# Editing a minibinder against a Rhizobium/Agrobacterium response regulator

The target is a response regulator from the Rhizobium/Agrobacterium group, or possibly one domain of it.

Target sequence: MLPAFFNGMPNAHEPPVRVLLAEDDFLIRLDHAGSIRALGWDVIEVSSADEGIELLRHGVRFDLVVTDLNMPGRYKGTDLARMVRDTADLTKVVIVSAENPPDHQLYDLFLNKPVWDIGPPLLEIMKKAMHGG

Starting minibinder: SEALFRALANPEGEEGRRAIMFFKLLEMLKQMYKNGSPEEREEAKQGFEKLLEIPEIPEELRQEFKKEIRELLAQ

Modelled complex:
């Protein structure tokens, strides 16, 4: 008979959600990264779609990509989202922007700026991914 | 200040949520300044300037933030 403590342990030993956060505005990125870390998740911050794309090209993988649409550089948030869709089908994409939503197939969730606390909606989308799975 | 009290009294409103975000940002920048590498301290100083330039900050709160930042930088 397994000990009651062993059987009663929650399966909360899941590794933290790994997040790529692409946002060029320093204060917005600081705020969003702080909220993501407060969920107990790991976040890699980039200030451009170019940097995010380079991470993906080098095989770095994420559970969740959170990106703005317009950032300085060669690529835009839609390019980053498209690459995730093409190469990492289990990765969720959240777009955070003041602009109109792009093609809905590029994202799992669209958040219209301003986003006062990004934590709850990100938690919600990842809970659905785990239970829908 | 009266603007701050009004915002905190209605934290679910847009003004209250915005004020909470400004306080959160200030505190995060202060920690970055106090505990960061030389590069992070310089980023925090630039962040203070960007924070104070946000048009939506009530003037009374902006002045309180200026005072706190000035005191921190003088240490």
């Amino acid at each position: 008979m397994l000990p009651a403590f062993f059987n009663g342990m929650p399966n909360a030993h899941e590794p933290p959600v790994r997040v790529l956060l692409a946002e060029d505005d320093f204060l917005i990125r600081l705020d969003h990264a702080g909220s993501i870390r407060a969920l107990g998740w790991d976040v890699i911050e980039v200030s451009s779609a170019d940097e995010g794309i380079e991470l993906l090209r080098h095989g770095v993988r994420f559970d969740l990509v959170v990106t703005d649409l317009n950032m300085p550089g060669r690529y835009k948030g839609t390019d980053l989202a498209r690459m995730v869709r093409d190469t990492a089908d289990l990765t969720k994409v959240v777009i955070v922007s003041a602009e109109n939503p792009p093609d809905h197939q590029l994202y799992d969730l669209f958040l219209n700026k301003p986003v006062w606390d990004i934590g709850p909606p990100l938690l919600e989308i990842m809970k659905k991914a785990m239970h829908g799975g | 200040s009266e603007a701050l009290f009004r915002a905190l009294a209605n934290p679910e409103g847009e003004e209250g949520r915005r004020a909470i975000m400004f306080f959160k940002l200030l505190e995060m920048l202060k920690q970055m300044y106090k505990n960061g590498s030389p590069e992070e301290r310089e980023e925090a100083k630039q962040g203070f300037e960007k924070l104070l330039e946000i048009p939506e900050i009530p003037e009374e709160l902006r002045q309180e933030f200026k005072k706190e930042i000035r005191e921190l930088l003088a240490q």

All structures and binding changes here are computed predictions, not lab measurements.

## Met28→Ile and Lys50→Val

The binder's Met28 rests against target Leu30, and its Lys50 against target Leu27. Does a mutant with isoleucine and valine here hold on more tightly?

Seemingly not; its predicted grip loosens sharply, and it has no reliable bound position. Both new side chains branch near the backbone, which may cost reach and helix stability.

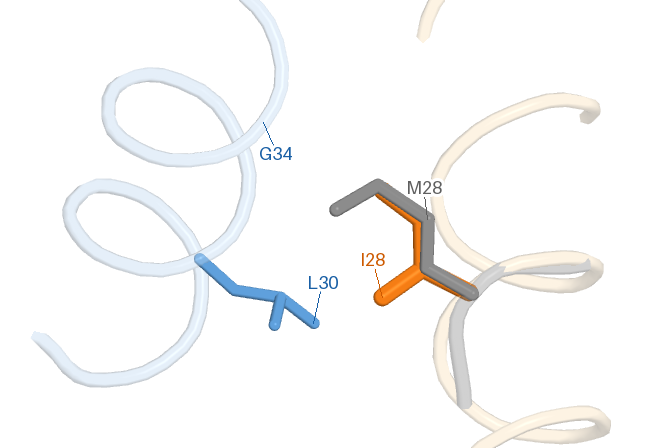
Met28→Ile near target Leu30 and Gly34, overlaid on the parent's pose, with the old side chain gray, the new one orange and target residues blue. Dashes in these pictures mark polar contacts in a single prediction; only those that persist from model to model count as bonds in the text.

## Leu25→Ile

Leu25, on the binder's second helix, touches target Leu27 and Asp31. Is binding increased, decreased or unchanged with isoleucine?

Essentially unchanged, by prediction, so the starting design remains the parent. Ile25 keeps both contacts, and binder Met28 now also reaches target Asp31. The site seems to accept either shape.

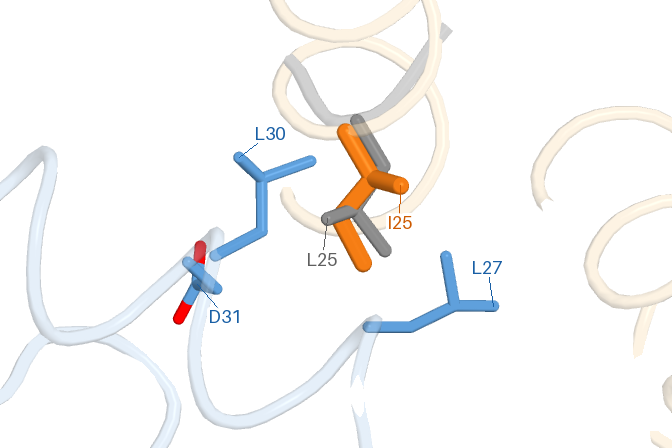
Leu25→Ile beside target Leu27, Leu30 and Asp31.

## Lys24→Glu and Leu29→Ile

Binder Lys24 forms a salt bridge with target Asp31 and a hydrogen bond to Ser35. Binder Leu29 nestles among target Phe26, Leu27 and Leu30. How would these edits change engagement?

They greatly weaken predicted engagement, leaving no convincing complex. Glutamate probably repels Asp31, though isoleucine may also fit the hydrophobic patch poorly.

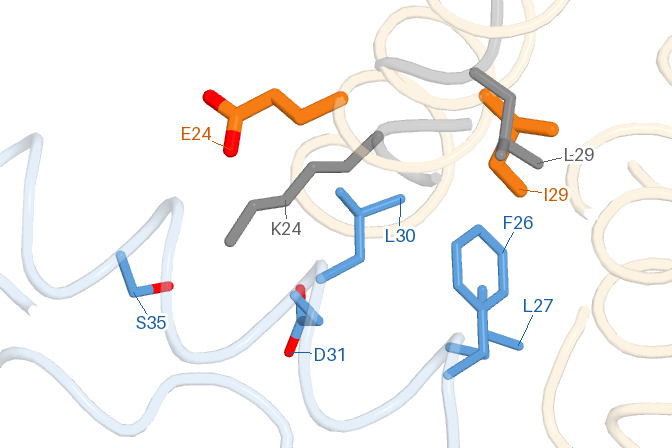
Lys24→Glu and Leu29→Ile with target Phe26, Leu27, Leu30, Asp31 and Ser35.

## Lys24→Arg and Leu61→Met

Binder Lys24 pairs with target Asp31 and Ser35, while Leu61, on the fourth helix, has no consistent target contact. What happens if we go with arginine and methionine?

Predicted binding improves greatly, and this mutant becomes the parent. Arg24 keeps the salt bridge and trades the Ser35 hydrogen bond for one to the backbone of target Trp116. Binder Met21 gains contact with target Asp31, and binder Leu25 with target Leu30.

Arginine's broad, charged tip can serve two partners at once, plausibly tying the target's helix and loop to one anchor. Met61 makes no lasting contact, though it could contribute indirectly.

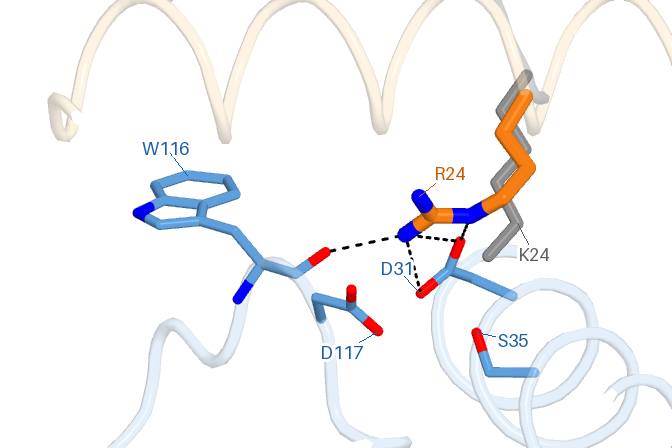
Lys24→Arg among target Asp31, Ser35, Trp116 and Asp117.

## Arg18→Met and Arg24→Lys

Binder Arg18 lies against target Trp116, and Arg24 links that residue's backbone to target Asp31. Does replacing both arginines make a weaker binder?

Yes, it is predicted to be weaker. Met18 still touches Trp116, while Lys24 keeps the salt bridge but returns to target Ser35. The lost backbone hydrogen bond is the likelier cause.

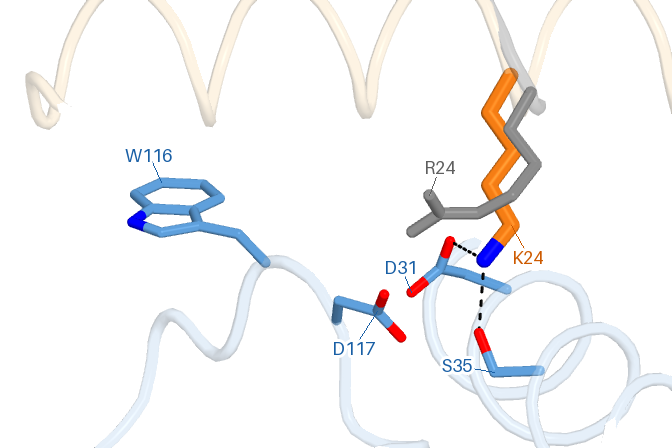
Arg24→Lys with target Asp31, Ser35, Trp116 and Asp117.

## Glu14→Ser and Met21→Lys

Binder Glu14 only grazes target Trp116, whereas Met21 sits against both Trp116 and Asp31 of the target. Would this mutant bind better or worse?

Far worse, the prediction says, with no dependable binding position. Lysine might seem a good partner for Asp31, but burying its charge where methionine packs could be costly. Ser14 may share the blame.

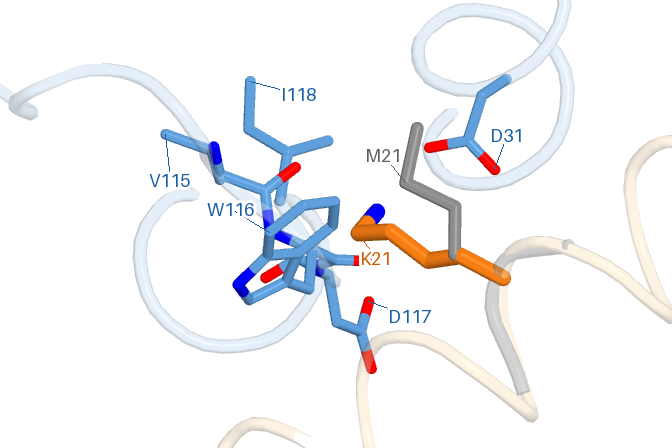
Met21→Lys overlaid on the parent's pose, near target Asp31, Trp116 and Asp117.

## Glu14→Ala and Leu51→Glu

Both binder residues make only glancing contact, Glu14 with target Trp116 and Leu51 with target Leu27. Does this mutant hold on more tightly?

Seemingly not; its modelled grip is far looser, and its placement uncertain. Such light contacts don't explain the loss. Perhaps a charge at position 51 disturbs the binder's own packing.

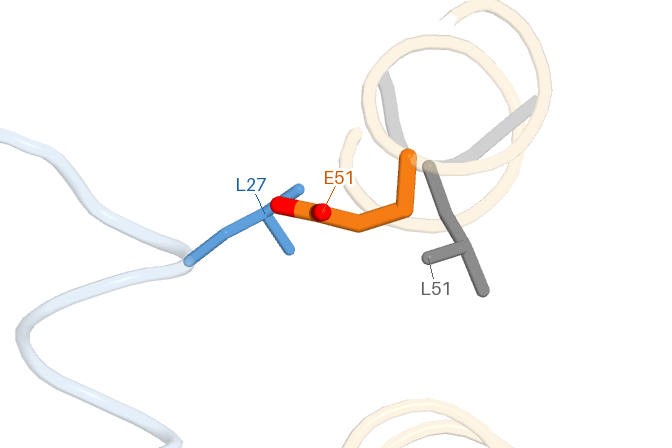
Leu51→Glu overlaid on the parent's pose, near target Leu27.

## Arg18→His and Leu51→Phe

Binder Arg18 leans on target Trp116, and binder Leu51 brushes target Leu27. With rings at both positions, does binding increase, decrease or stay put?

Predicted binding decreases steeply, and no clear bound arrangement emerges. Histidine may lack the flexible reach of arginine or methionine, or phenylalanine may crowd its neighbours.

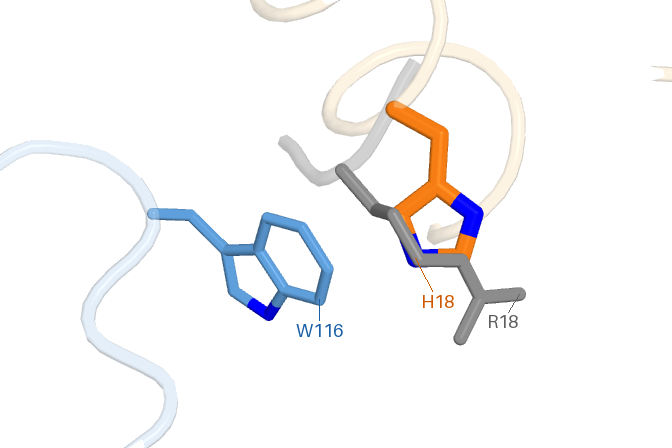
Arg18→His beside target Trp116.

## Met32→Ala

Met32, far along the binder's second helix, presses on target Phe26. How would trimming it to alanine change engagement?

It weakens predicted engagement severely, and the binder can no longer be placed with confidence. This lone edit suggests that Phe26 needs a hydrophobic partner with more reach than a methyl group.

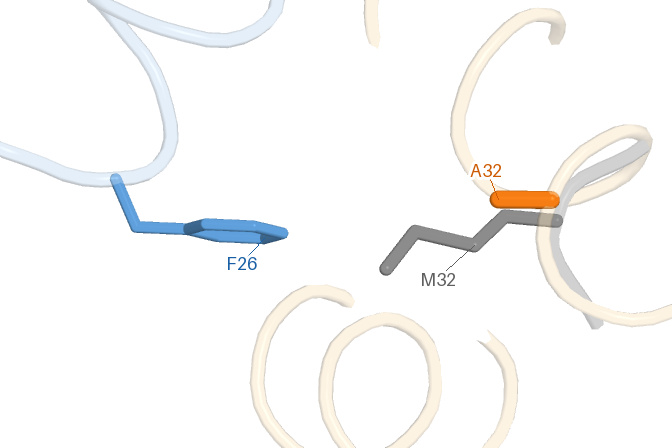
Met32→Ala beside target Phe26.

## Arg24→Lys

Binder Arg24 spans target Asp31 and the Trp116 backbone. What happens if we restore lysine and change nothing else?

Predicted binding gets much weaker. Lys24 keeps the salt bridge but bonds to target Ser35 instead of Trp116, and binder Leu25 loses target Leu27. Since Met61 is still present, this points to arginine as the main source of the earlier gain. The drop was milder with Arg18→Met included, which suggests that methionine was not the problem there.

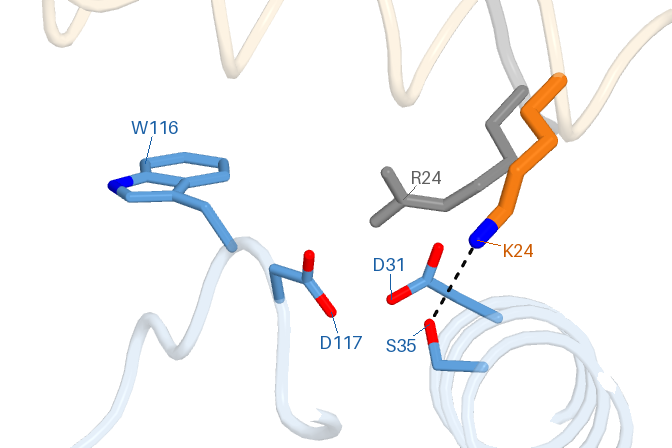
Arg24→Lys among target Asp31, Ser35, Trp116 and Asp117.

## Met28→Leu

In the parent, binder Met28 touches target Leu30 and Asp31. Does leucine make this a weaker binder?

No, it is predicted to be stronger, and the mutant becomes the parent. Leu28 keeps Leu30 and exchanges Asp31 for target Gly34. Glycine has no side chain, so it plausibly leaves a shallow hollow that suits leucine's forked tip.

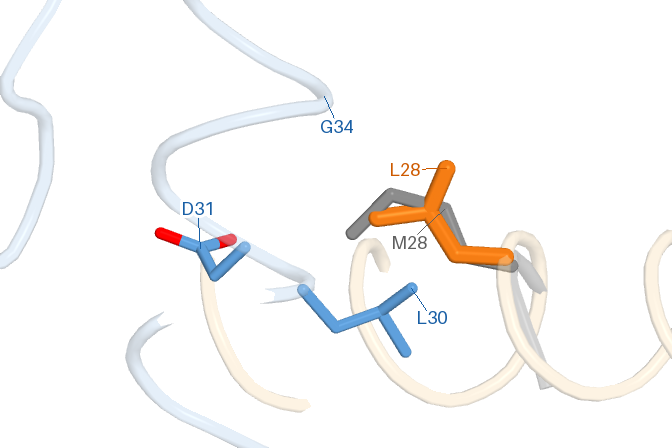
Met28→Leu with target Leu30, Asp31 and Gly34.

## Met21→Asp

Binder Met21 still lies against target Asp31 and Trp116. Would aspartate bind better or worse?

Much worse, apparently; the prediction yields no trustworthy complex. The edit probably strips hydrophobic cover from Trp116 while setting a negative charge beside Asp31.

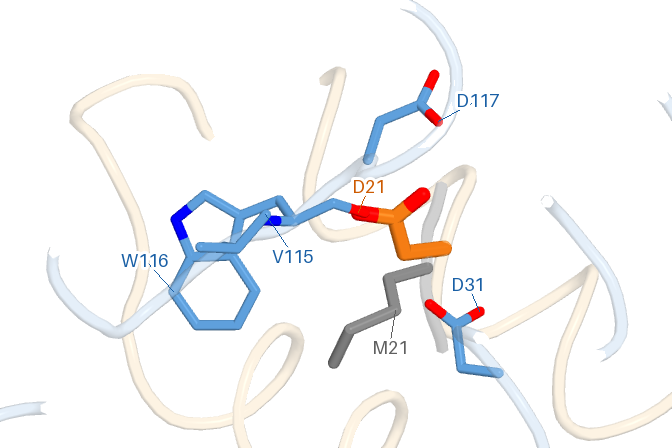
Met21→Asp overlaid on the parent's pose, near target Asp31, Val115, Trp116 and Asp117.

## Arg18→Met and Met21→Ser

Binder Arg18 and Met21 both touch target Trp116, and Met21 also meets target Asp31. Does this mutant hold on more tightly?

Seemingly not; its computed grip slackens greatly. Met18 and Ser21 both contact Trp116, and serine even hydrogen-bonds to its backbone. However, position 21 no longer reaches Asp31, and binder Glu14 loses Trp116. The new bond probably cannot make up for methionine's missing bulk, although the edits aren't separated here.

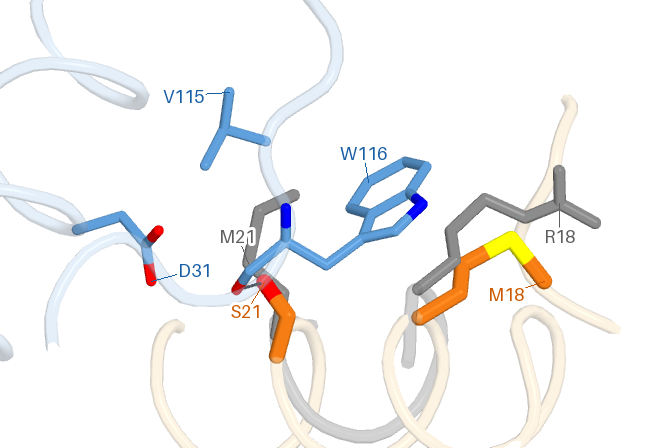
Arg18→Met and Met21→Ser with target Asp31, Val115 and Trp116.

## Leu25→Ile and Lys50→Gln

Binder Leu25 now contacts target Leu27, Leu30 and Asp31, while binder Lys50 meets Leu27 from the third helix. Is binding increased, decreased or unchanged by this pair?

Increased, according to the prediction, and both edits pass into the new parent. Ile25 keeps Leu27 and Asp31 but drops Leu30, and Gln50 stays on Leu27. These contacts don't explain the gain. Leu25→Ile alone was neutral, which hints at glutamine, but that was in a different parent.

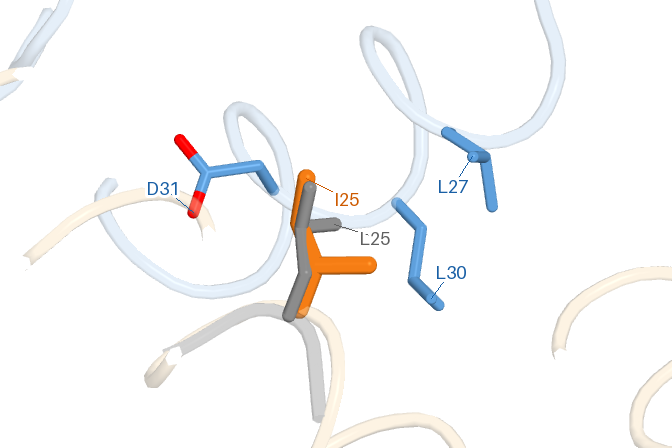
Leu25→Ile with target Leu27, Leu30 and Asp31.

## Met21→Val and Arg24→His

Binder Met21 and Arg24 each connect target Asp31 with Trp116. Do valine and histidine make a weaker binder?

Yes, a far weaker one by prediction, with no credible docking position. Both replacements are probably too short to span the gap, and histidine is mostly uncharged at neutral pH.

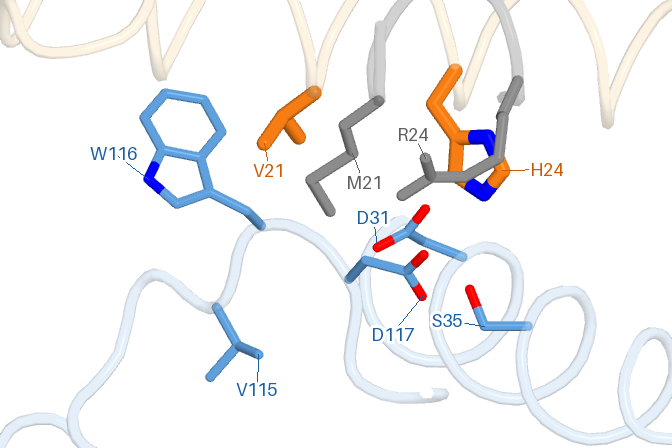
Met21→Val and Arg24→His near target Asp31, Ser35 and Trp116.

## Glu43→Leu and Gln50→Asn

On the binder's third helix, Glu43 rests on target Phe26 and Gln50 on target Leu27. Would this mutant bind better or worse?

It is expected to bind far worse, and its position on the target is unresolved. Asparagine may fall short of Leu27, or branched leucine may fit badly beside Phe26.

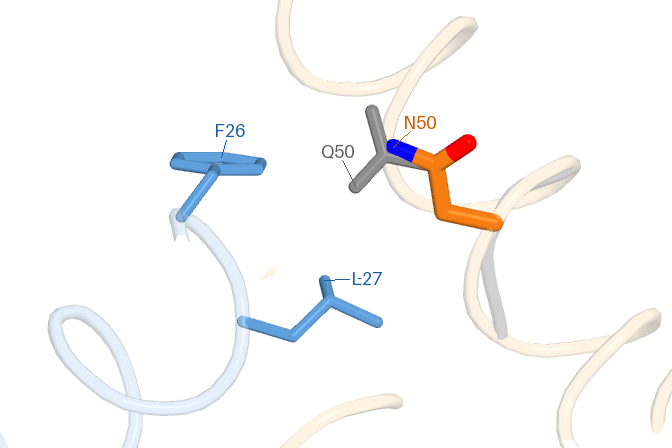
Gln50→Asn overlaid on the parent's pose, near target Phe26 and Leu27.

## Glu43→Gln

Binder Glu43 contacts target Phe26. What happens if we swap in its uncharged counterpart?

Nothing really; predicted binding is about the same, so the parent stays. Gln43 also touches Phe26, suggesting that this contact doesn't depend on charge.

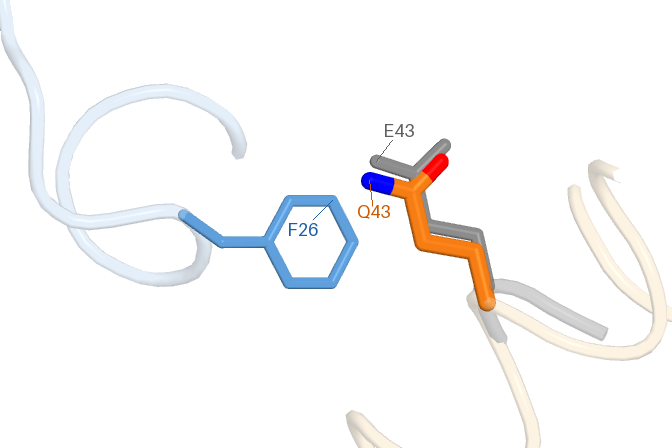
Glu43→Gln beside target Phe26.

## The resulting design

The best design carries Lys24→Arg, Leu25→Ile, Met28→Leu, Lys50→Gln and Leu61→Met. It is predicted to bind far better than the start, with a confidently modelled interface.

Final sequence: SEALFRALANPEGEEGRRAIMFFRILELLKQMYKNGSPEEREEAKQGFEQLLEIPEIPEEMRQEFKKEIRELLAQ

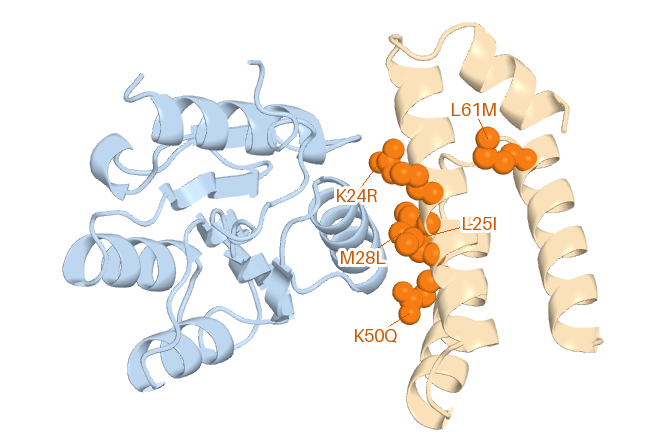
The final complex, with the target pale blue, the binder pale orange and side chains that differ from the start as orange spheres.

## What this target wants

The predictions favor a binder whose second helix links target Asp31 to the Trp116 loop. That calls for arginine at binder position 24, where even lysine falls well short, and a long hydrophobic side chain like methionine at 21. Binder Glu14, Arg17 and Arg18 add further cover around Trp116.

They also favor hydrophobic packing over target Phe26, Leu27 and Leu30: leucine or isoleucine at binder position 25, leucine at 28 and 29, and methionine at 32. On the third helix, glutamate or glutamine serves at 43, and glutamine fits at 50.

The clearest things to avoid are aspartate at 21, lysine at 24 and alanine at 32. Other short or charged residues at 21, glutamate or histidine at 24, shorter side chains at 50, and glutamate or phenylalanine at 51 also look risky, though those predictions come only from paired edits.